# Tuning a helical minibinder against a nucleoside 2-deoxyribosyltransferase-like protein

The starting design is a 64-residue minibinder with two helices, lying across a site made mostly of loops. Its target is a nucleoside 2-deoxyribosyltransferase-like protein from Chitinophagaceae, or possibly one domain of it.

Target: MNVFNPPQRVIAHQRKIIFLAGSIEMGAAKEWQQQAIELFDSLIPEEEKNDYLILNPRRPDWDSSWKQAYEDPQFYQQVKWELSSLQKANYVLVYFDPATKSPVSMLELGAFHHKAIVVCPDGFWRKGNIDIFCEEFLIKQVADLENAVKLIVAD

Starting design: MNKETRKILKKRLKRLMKIDNELFAELKEMSKAGASDEDEDKVYAKLKIVLKQNKEVQKLLRQQ

Backbone model:
């Protein structure tokens, strides 16, 4: 699968673009992004794989010493990359890991809800808010990552 | 379309996908190396052509 991570510059030439928006929380979330990538790789026909581009903001080289503040240049670059990528994406796949609070993922859901697909397992601390929000705004909410990927591939 | 033409198109599609994968890998290495936007744009221009040809071959295979 074609996958870009920050800070790789993205130009989307007629590809179906999926942004993986969801729980990272400084590594507290399970590796759901890798699970999603593997599902895309298994469910997309071989001859169509190059029609897709995955944008994954979770990077193994993230330095936990970076300040999460406007004045930190690494943080600023990361956030700008994420916002630019969210704008370019055709689908925003939002996964809420019950082990996390994920406030930034909830913010991103609000901003990009019109192209979001939500997976919010039982046990997420604000599942009630997410479920009602998705109902109100007609956001597609599915039971798990496999159903989310199937929805995107079928579209 | 006849069987030989379909075989030629499938082989071309595989070659186009290989070229796309190689250019994509090149972009990843260029980004790690801090390549200029201008240098990356040259690779993106090649990707645009390859992806267009890939989609054209896929269209022909679906129509026949």
């Amino acid at each position: 699968m074609n996958v870009f991570n920050p800070p790789q510059r993205v130009i989307a030439h007629q590809r179906k673009i999926i942004f993986l928006a969801g729980s990272i929380e400084m590594g507290a979330a399970k590796e759901w992004q890798q699970q999603a990538i593997e599902l895309f790789d298994s469910l997309i026909p071989e001859e169509e794989k190059n029609d897709y581009l995955i944008l994954n903001p979770r990077r193994p080289d993230w330095d936990s010493s970076w300040k999460q503040a406007y004045e930190d240049p690494q943080f600023y670059q990361q956030v700008k990359w994420e916002l630019s990528s969210l704008q370019k994406a055709n689908y925003v796949l939002v996964y809420f890991d019950p082990a996390t609070k994920s406030p930034v993922s909830m913010l991103e859901l609000g901003a990009f809800h019109h192209k979001a697909i939500v997976v919010c397992p039982d046990g997420f601390w604000r599942k009630g808010n997410i479920d009602i929000f998705c109902e109100e705004f007609l956001i597609k909410q599915v039971a798990d990552l496999e159903n989310a990927v199937k929805l995107i591939v079928a579209d | 379309m006849n069987k030989e033409t379909r075989k030629i198109l499938k082989k071309r599609l595989k070659r186009l996908m290989k070229i796309d994968n190689e250019l994509f890998a090149e972009l990843k290495e260029m980004s790690k190396a801090g390549a200029s936007d201008e240098d990356e744009d040259k690779v993106y221009a090649k990707l645009k052509i390859v992806l267009k040809q890939n989609k054209e071959v896929q269209k022909l295979l679906r129509q026949q």

Helix 1 rests against target N2, F4 and L53, with polar contacts to R15 and N50. Helix 2 follows the target loop from R9 to R15 and reaches D51. All structures and binding effects here come from computation, not measurement. Each mutant is made from, and compared with, the best design so far, called the working design.

## N21D and L51F

Q: On the binder, N21 hydrogen-bonds to target N50, and L51 rests on target Q14 and R15. Do N21D and L51F make a better or a worse binder?

A: A better one, by prediction, and it becomes the working design. D21 keeps the hydrogen bond, while F51 also reaches target H13 and D51. The broad ring probably covers this loop more fully, though either mutation could contribute.

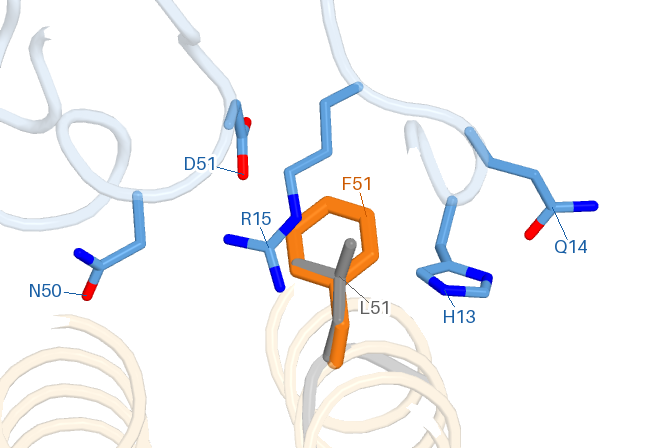
L51F near target H13, Q14, R15 and D51, with the old side chain gray, the new one orange and target residues blue. The close-ups each come from a single predicted structure, whose polar contacts are dashed; the text follows the consensus of the predictions, so the two can differ.

## K48R, F51K and Q58K

Q: In helix 2, K48 touches target H13, F51 covers the neighboring loop, and Q58 hydrogen-bonds to target D51. Should this mutant bind worse than the working design?

A: Yes, far worse in the prediction, with no reliable placement on the target. Trading the ring for a positive charge beside target R15 is one plausible cause.

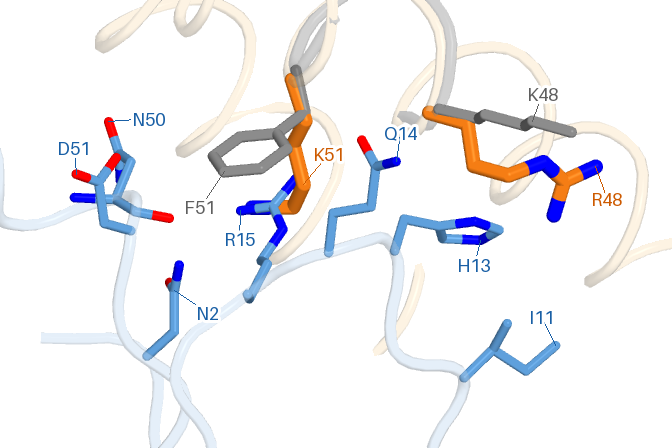
F51K and K48R laid onto the earlier design's pose, near target H13, Q14 and R15.

## M17Q, F24Y and Y44G

Q: Binder M17 lies against target E47 and N50, and F24 against N2, F4, R15 and L53. Binder Y44 touches target I11 and bonds to R9's backbone. Are these mutations favorable?

A: Yes, they are predicted to be favorable, and all are kept. Q17 hydrogen-bonds to the backbone of target E46 and E47. Y24 retains the ring's contacts and adds bonds to target R15 and I11's backbone, while G44's backbone bonds to target H13. Glycine may let the helix approach more closely, but the credit cannot be divided.

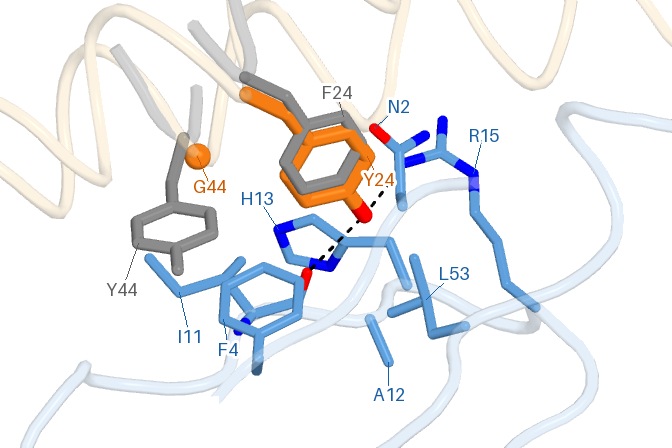
F24Y and Y44G near target F4, I11, H13 and R15.

## K48D and F51K

Q: Binder K48 leans on target H13, and F51 on target Q14, R15 and D51. How do K48D and F51K affect affinity?

A: Predicted affinity falls sharply, and no dependable pose emerges. F51K has now fared badly alongside either charge at binder position 48, which casts suspicion on it, although K48 is replaced both times.

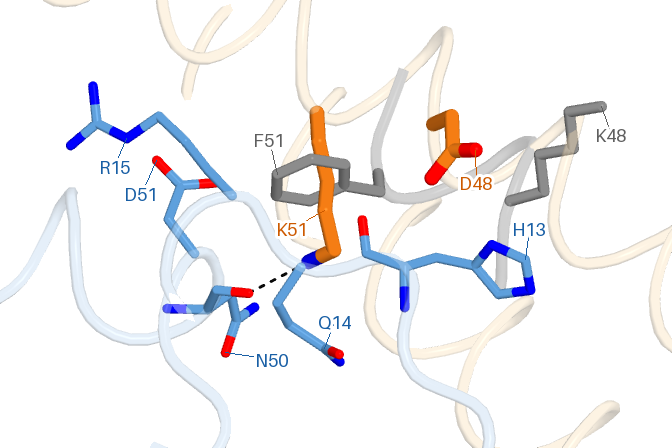
F51K and K48D beside target H13, Q14, R15 and D51.

## F51Y and K55E

Q: Binder F51 contacts target D51, with which binder K55 forms a salt bridge. Do F51Y and K55E improve or weaken the binder?

A: They weaken it greatly in the model, leaving its position uncertain. Glutamate could repel target D51, or tyrosine's hydroxyl may fit poorly.

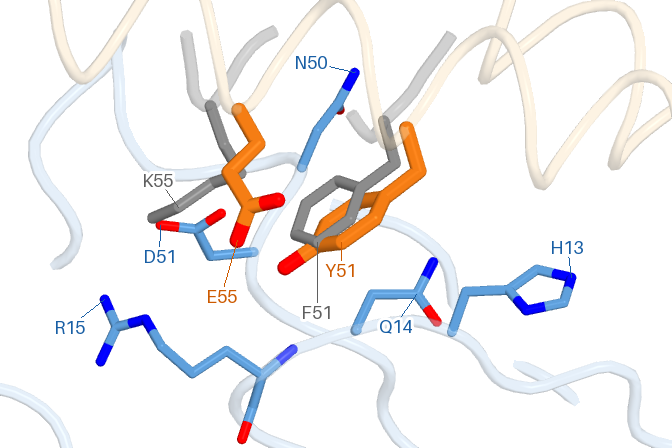
F51Y and K55E near target Q14, R15 and D51.

## D41S, G44N and A45G

Q: Binder D41 pairs with target R9, G44 bonds to target H13, and A45 has no lasting contact. Should this mutant bind worse?

A: Yes, it is expected to bind worse. S41 loses the salt bridge, and N44 touches target I11 and H13 without glycine's backbone bond. Binder Y24 also loses its bond to target R15. Asparagine may push the partners apart, and the new glycine may loosen the helix.

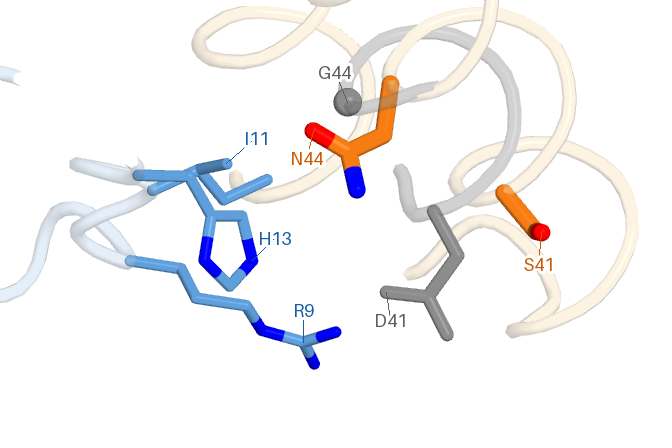
G44N and D41S near target R9, I11 and H13.

## S31Q and E40Q

Q: Binder S31 only grazes target P7, Q8 and R9, while E40 makes a salt bridge with R9. Is this pair of mutations favorable?

A: Yes, by prediction, and both join the working design. Q40 gives up the salt bridge, but Q31 settles against target Q8 and R9 and hydrogen-bonds to R9's backbone. Glutamine's longer reach probably closes a gap that serine leaves open.

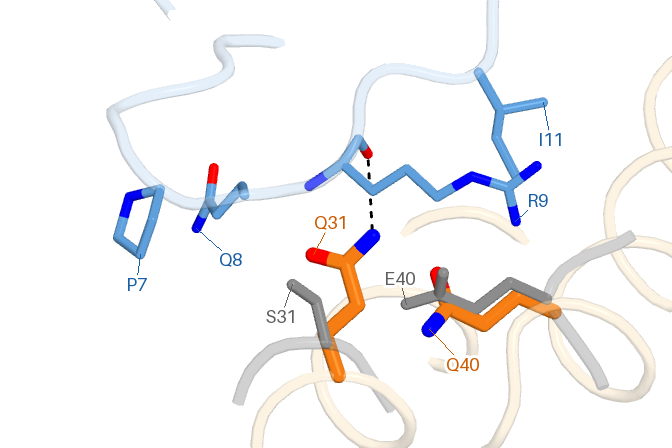
S31Q and E40Q along target P7, Q8, R9 and I11.

## D21E and Q40N

Q: Binder D21 hydrogen-bonds to target N50, and Q40 brushes target R9 and I11. What happens to affinity with D21E and Q40N?

A: Computed affinity drops steeply. N40 remains peripheral, whereas E21 loses steady contact. Asparagine and aspartate both bond to N50 from this position, so glutamate is probably too long.

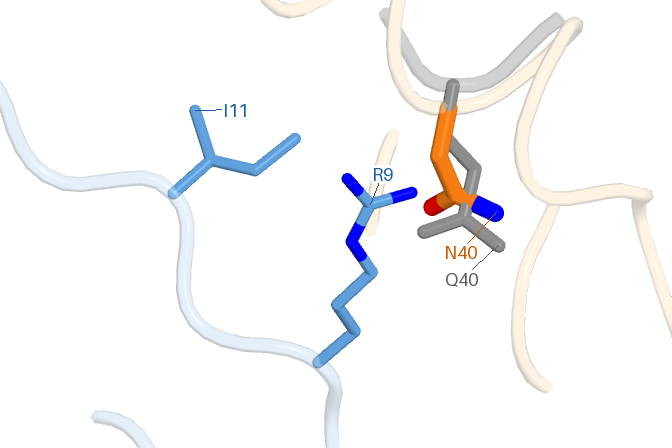
Q40N beside target R9 and I11.

## Q40E, L61H and R62Y

Q: Binder Q40 skims target R9 and I11, L61 skims target E47, and R62 has no steady partner. Do these mutations give a better or a worse binder?

A: A much worse one, as modelled. E40 regains the salt bridge with target R9, Y62 bonds to target E48, and H61 has no lasting contact. These contacts do not explain the decline.

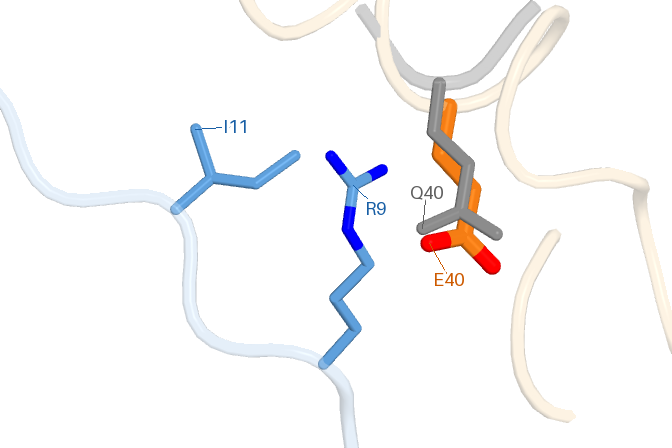
Q40E beside target R9 and I11.

## L13Y and K28L

Q: In helix 1, L13 rests on target E47, while K28 touches target F4 and bonds to V3's backbone. Should this mutant bind worse?

A: Yes, far worse by prediction, with no trustworthy pose. Leucine cannot supply lysine's side-chain hydrogen bond, and tyrosine may crowd the acidic loop.

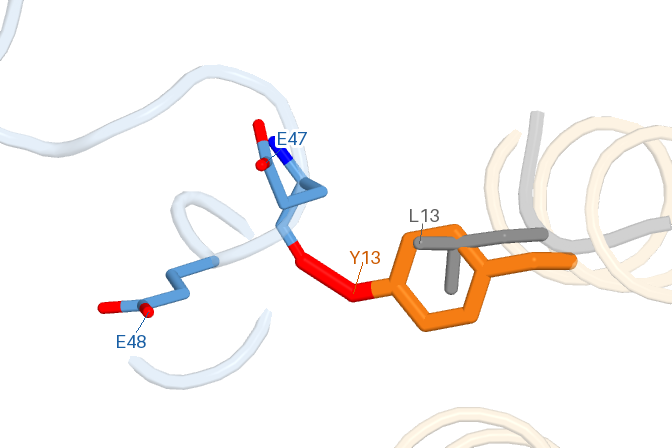
L13Y near target E47 and E48.

## D20N and N54R

Q: Binder D20 forms a salt bridge with target R15 and bonds to N50. Binder N54 lightly touches target E47, N50 and D51. Are D20N and N54R favorable?

A: No, they are predicted to be strongly unfavorable. R54 bonds to target N50's backbone and pairs with D51, but N20 loses both polar links, and Y24 loses its bond to target R15. The new contacts apparently cannot make up for weakening this network.

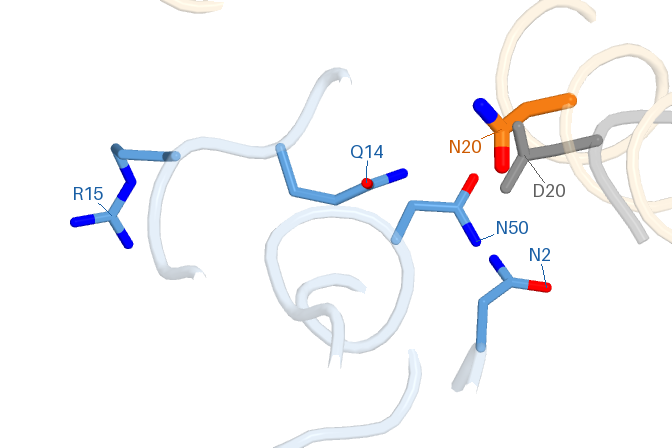
D20N near target R15 and N50.

## Q58F and L61E

Q: Binder Q58 hydrogen-bonds to target D51 and E47's backbone, and L61 grazes E47. How does affinity respond to Q58F and L61E?

A: It decreases greatly in the model. F58 merely rests on target E48, E61 finds no partner, and binder D20 and Y24 lose their links to target R15. This acidic loop probably suits a hydrogen-bond donor better than a nonpolar ring or another acid.

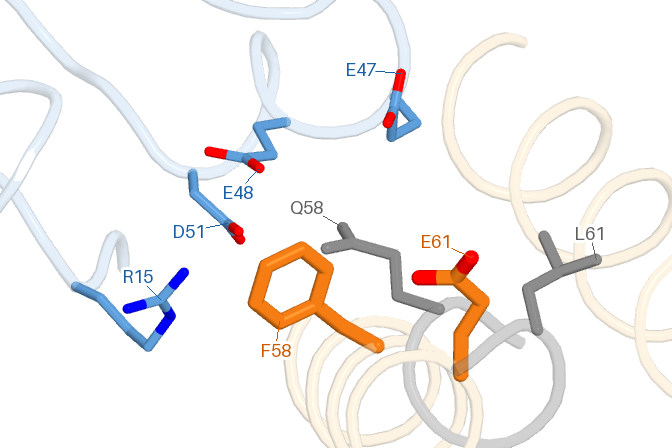
Q58F and L61E near target E47, E48 and D51.

## N2S, K32A and R62K

Q: The binder's loop residue N2 and helical residues K32 and R62 have no steady target contacts. Do these mutations help or hurt?

A: Neither; predicted binding stays comparable, and the working design is unchanged. S2 and A32 remain out of contact and K62 just brushes target E48, so these positions seem tolerant.

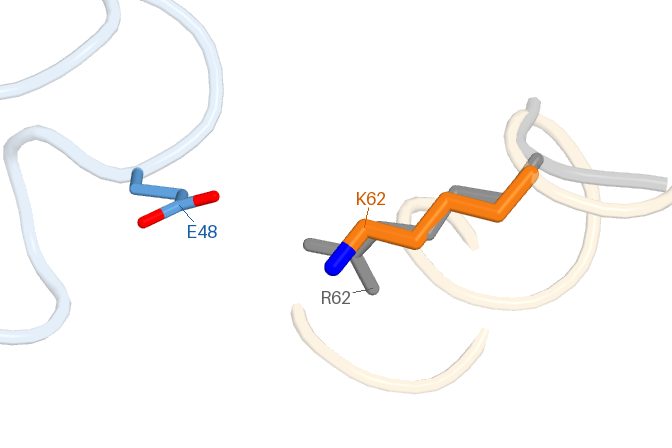
R62K beside target E48.

## Y24A and F51W

Q: Binder Y24 lies among target N2, F4, R15 and L53, bonding to R15 and I11's backbone. Binder F51 covers target Q14, R15 and D51. Should this mutant bind worse?

A: Yes, the prediction is far worse, and no convincing pose is found. Alanine likely leaves a hollow in the interface, and tryptophan may be too bulky.

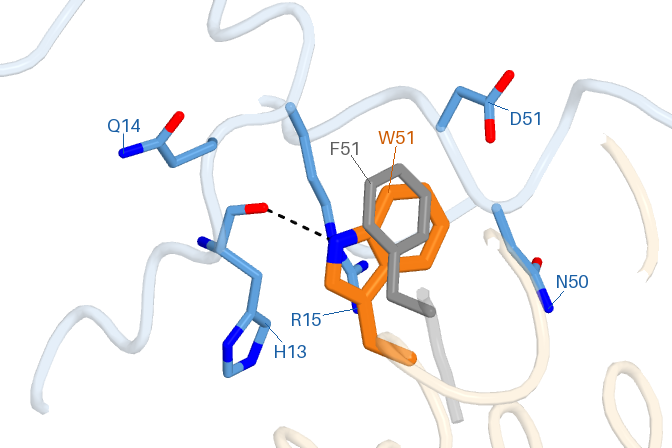
F51W near target H13, Q14, R15 and D51.

## D20V and D21R

Q: Binder D20 and D21 both hydrogen-bond to target N50, and D20 pairs with target R15. Are D20V and D21R favorable?

A: No, they are computed to be very unfavorable. V20 only leans on N50, and R21 hardly reaches it. Losing the salt bridge and both hydrogen bonds is the likely cause.

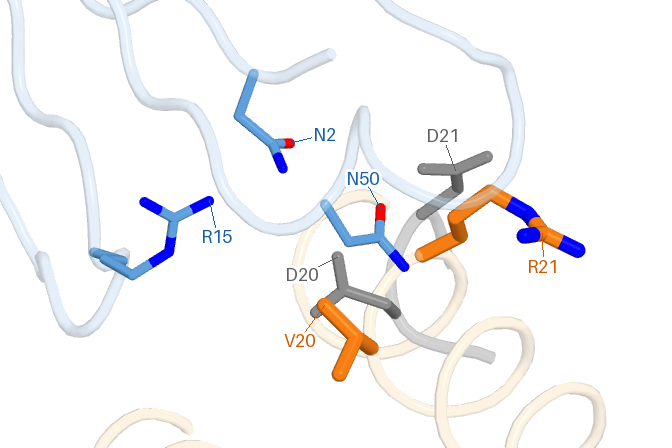
D20V and D21R near target R15 and N50.

## R15E and I19E

Q: The binder's own R15 and I19, in helix 1, make no lasting contact with the target. What do R15E and I19E do to affinity?

A: Predicted affinity increases, and both are carried forward. Neither glutamate holds a target contact, although binder Q17 now touches target K49. The contacts explain little; altered overall charge or helix stability might contribute.

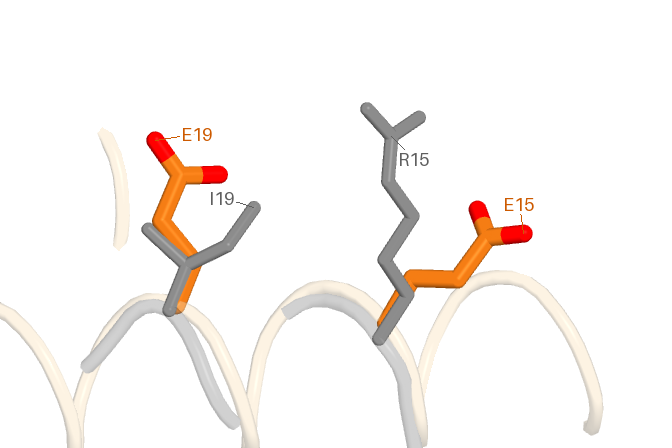
R15E and I19E on the binder, with no target residue close enough to draw.

## D37F and E38K

Q: Binder D37 touches target R9 and bonds to it through its own backbone, while E38 has no steady partner. Is the mutant a better or a worse binder?

A: Neither, by prediction, so it is not adopted. F37 still lies against R9 without the backbone bond, and K38 stays clear. Ring contact may offset the lost bond.

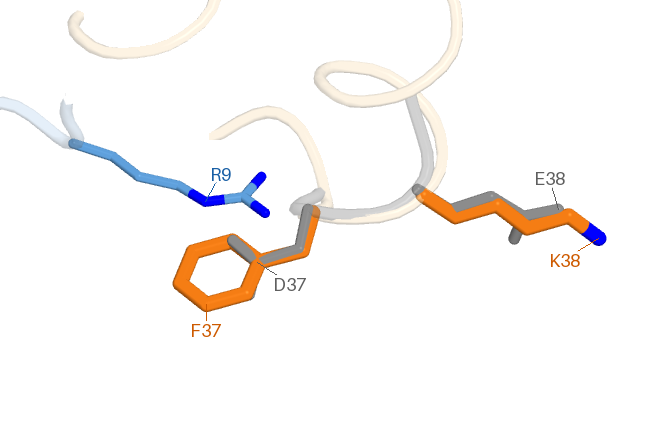
D37F and E38K near target R9.

## Q31S and Q58K

Q: Binder Q31 touches target Q8 and bonds to R9's backbone, while Q58 bonds to target D51 and E47's backbone. Should this mutant bind worse?

A: Yes, it is expected to bind far worse. K58 keeps the E47 bond and forms a salt bridge with D51, but S31 no longer holds R9, and binder Q17 loses its bond to target E46. This fits a need for glutamine's reach at position 31, though lysine may share the blame.

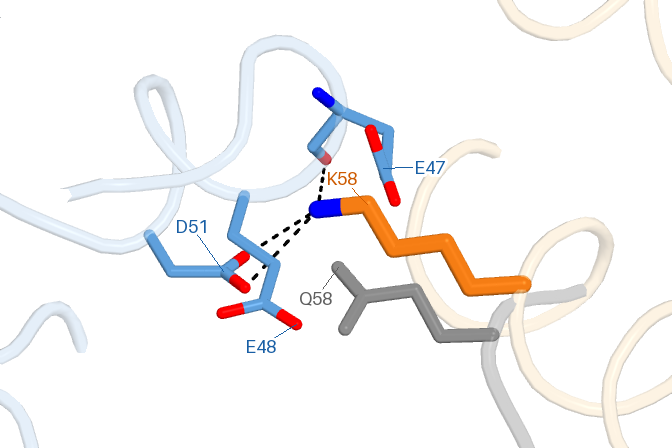
Q58K near target E47, E48 and D51.

## D20T and Y24E

Q: Binder D20 and Y24 both make polar links to target R15, and Y24's ring sits against target N2, F4 and L53. Are D20T and Y24E favorable?

A: No, they are predicted to be unfavorable. T20 only touches target N50, and E24 only target N2. Releasing R15 and uncovering the hydrophobic patch probably both cost binding.

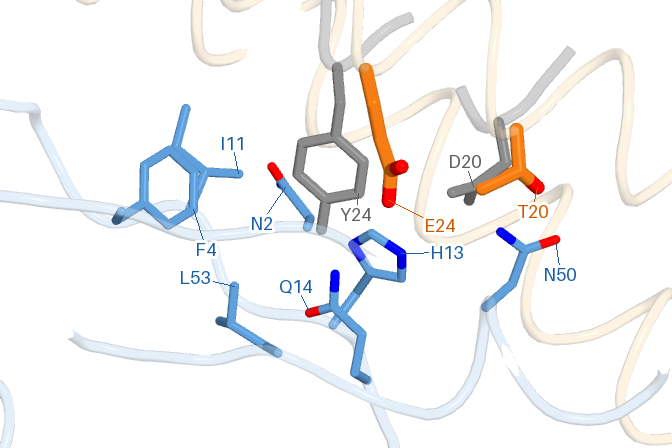
Y24E and D20T near target N2, F4, N50 and L53.

## The final design and what the target wants

The best design overall is the working design as it stands after R15E and I19E. It also carries M17Q, N21D, F24Y, S31Q, E40Q, Y44G and L51F. It is predicted to bind far better than the start, with a confidently modelled interface.

Final design: MNKETRKILKKRLKELQKEDDELYAELKEMQKAGASDEDQDKVGAKLKIVFKQNKEVQKLLRQQ

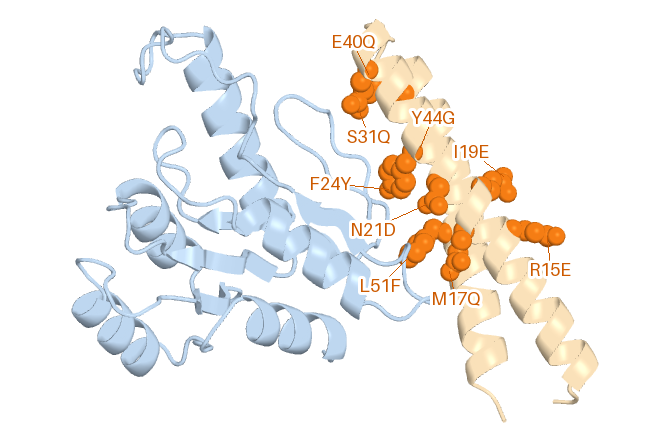
The final complex, with the target pale blue, the binder pale orange and side chains that differ from the start as orange spheres.

Because mutations come in groups, individual preferences are inferences. The predictions favor two aromatic anchors on the binder: Y24 against target F4 and L53, with its hydroxyl available for bonding, and F51 against target R15 and D51. Between the partners, short acidic D20 and D21 hold target N50, and D20 also pairs with target R15.

They also favor glutamines at binder positions 17, 31 and 58 to reach the target's exposed loop backbone, and glycine at 44 for a close approach to target H13. Binder D41 and K55 complement the charges of target R9 and D51, while K28 bonds to target V3's backbone and K48 rests on H13.

The predictions argue against removing the charge at binder position 20, lengthening 21, shortening 31, or giving up the ring at 24 or phenylalanine at 51. A new salt bridge is no guarantee of improvement, and several mutants gain one while their predicted binding falls sharply.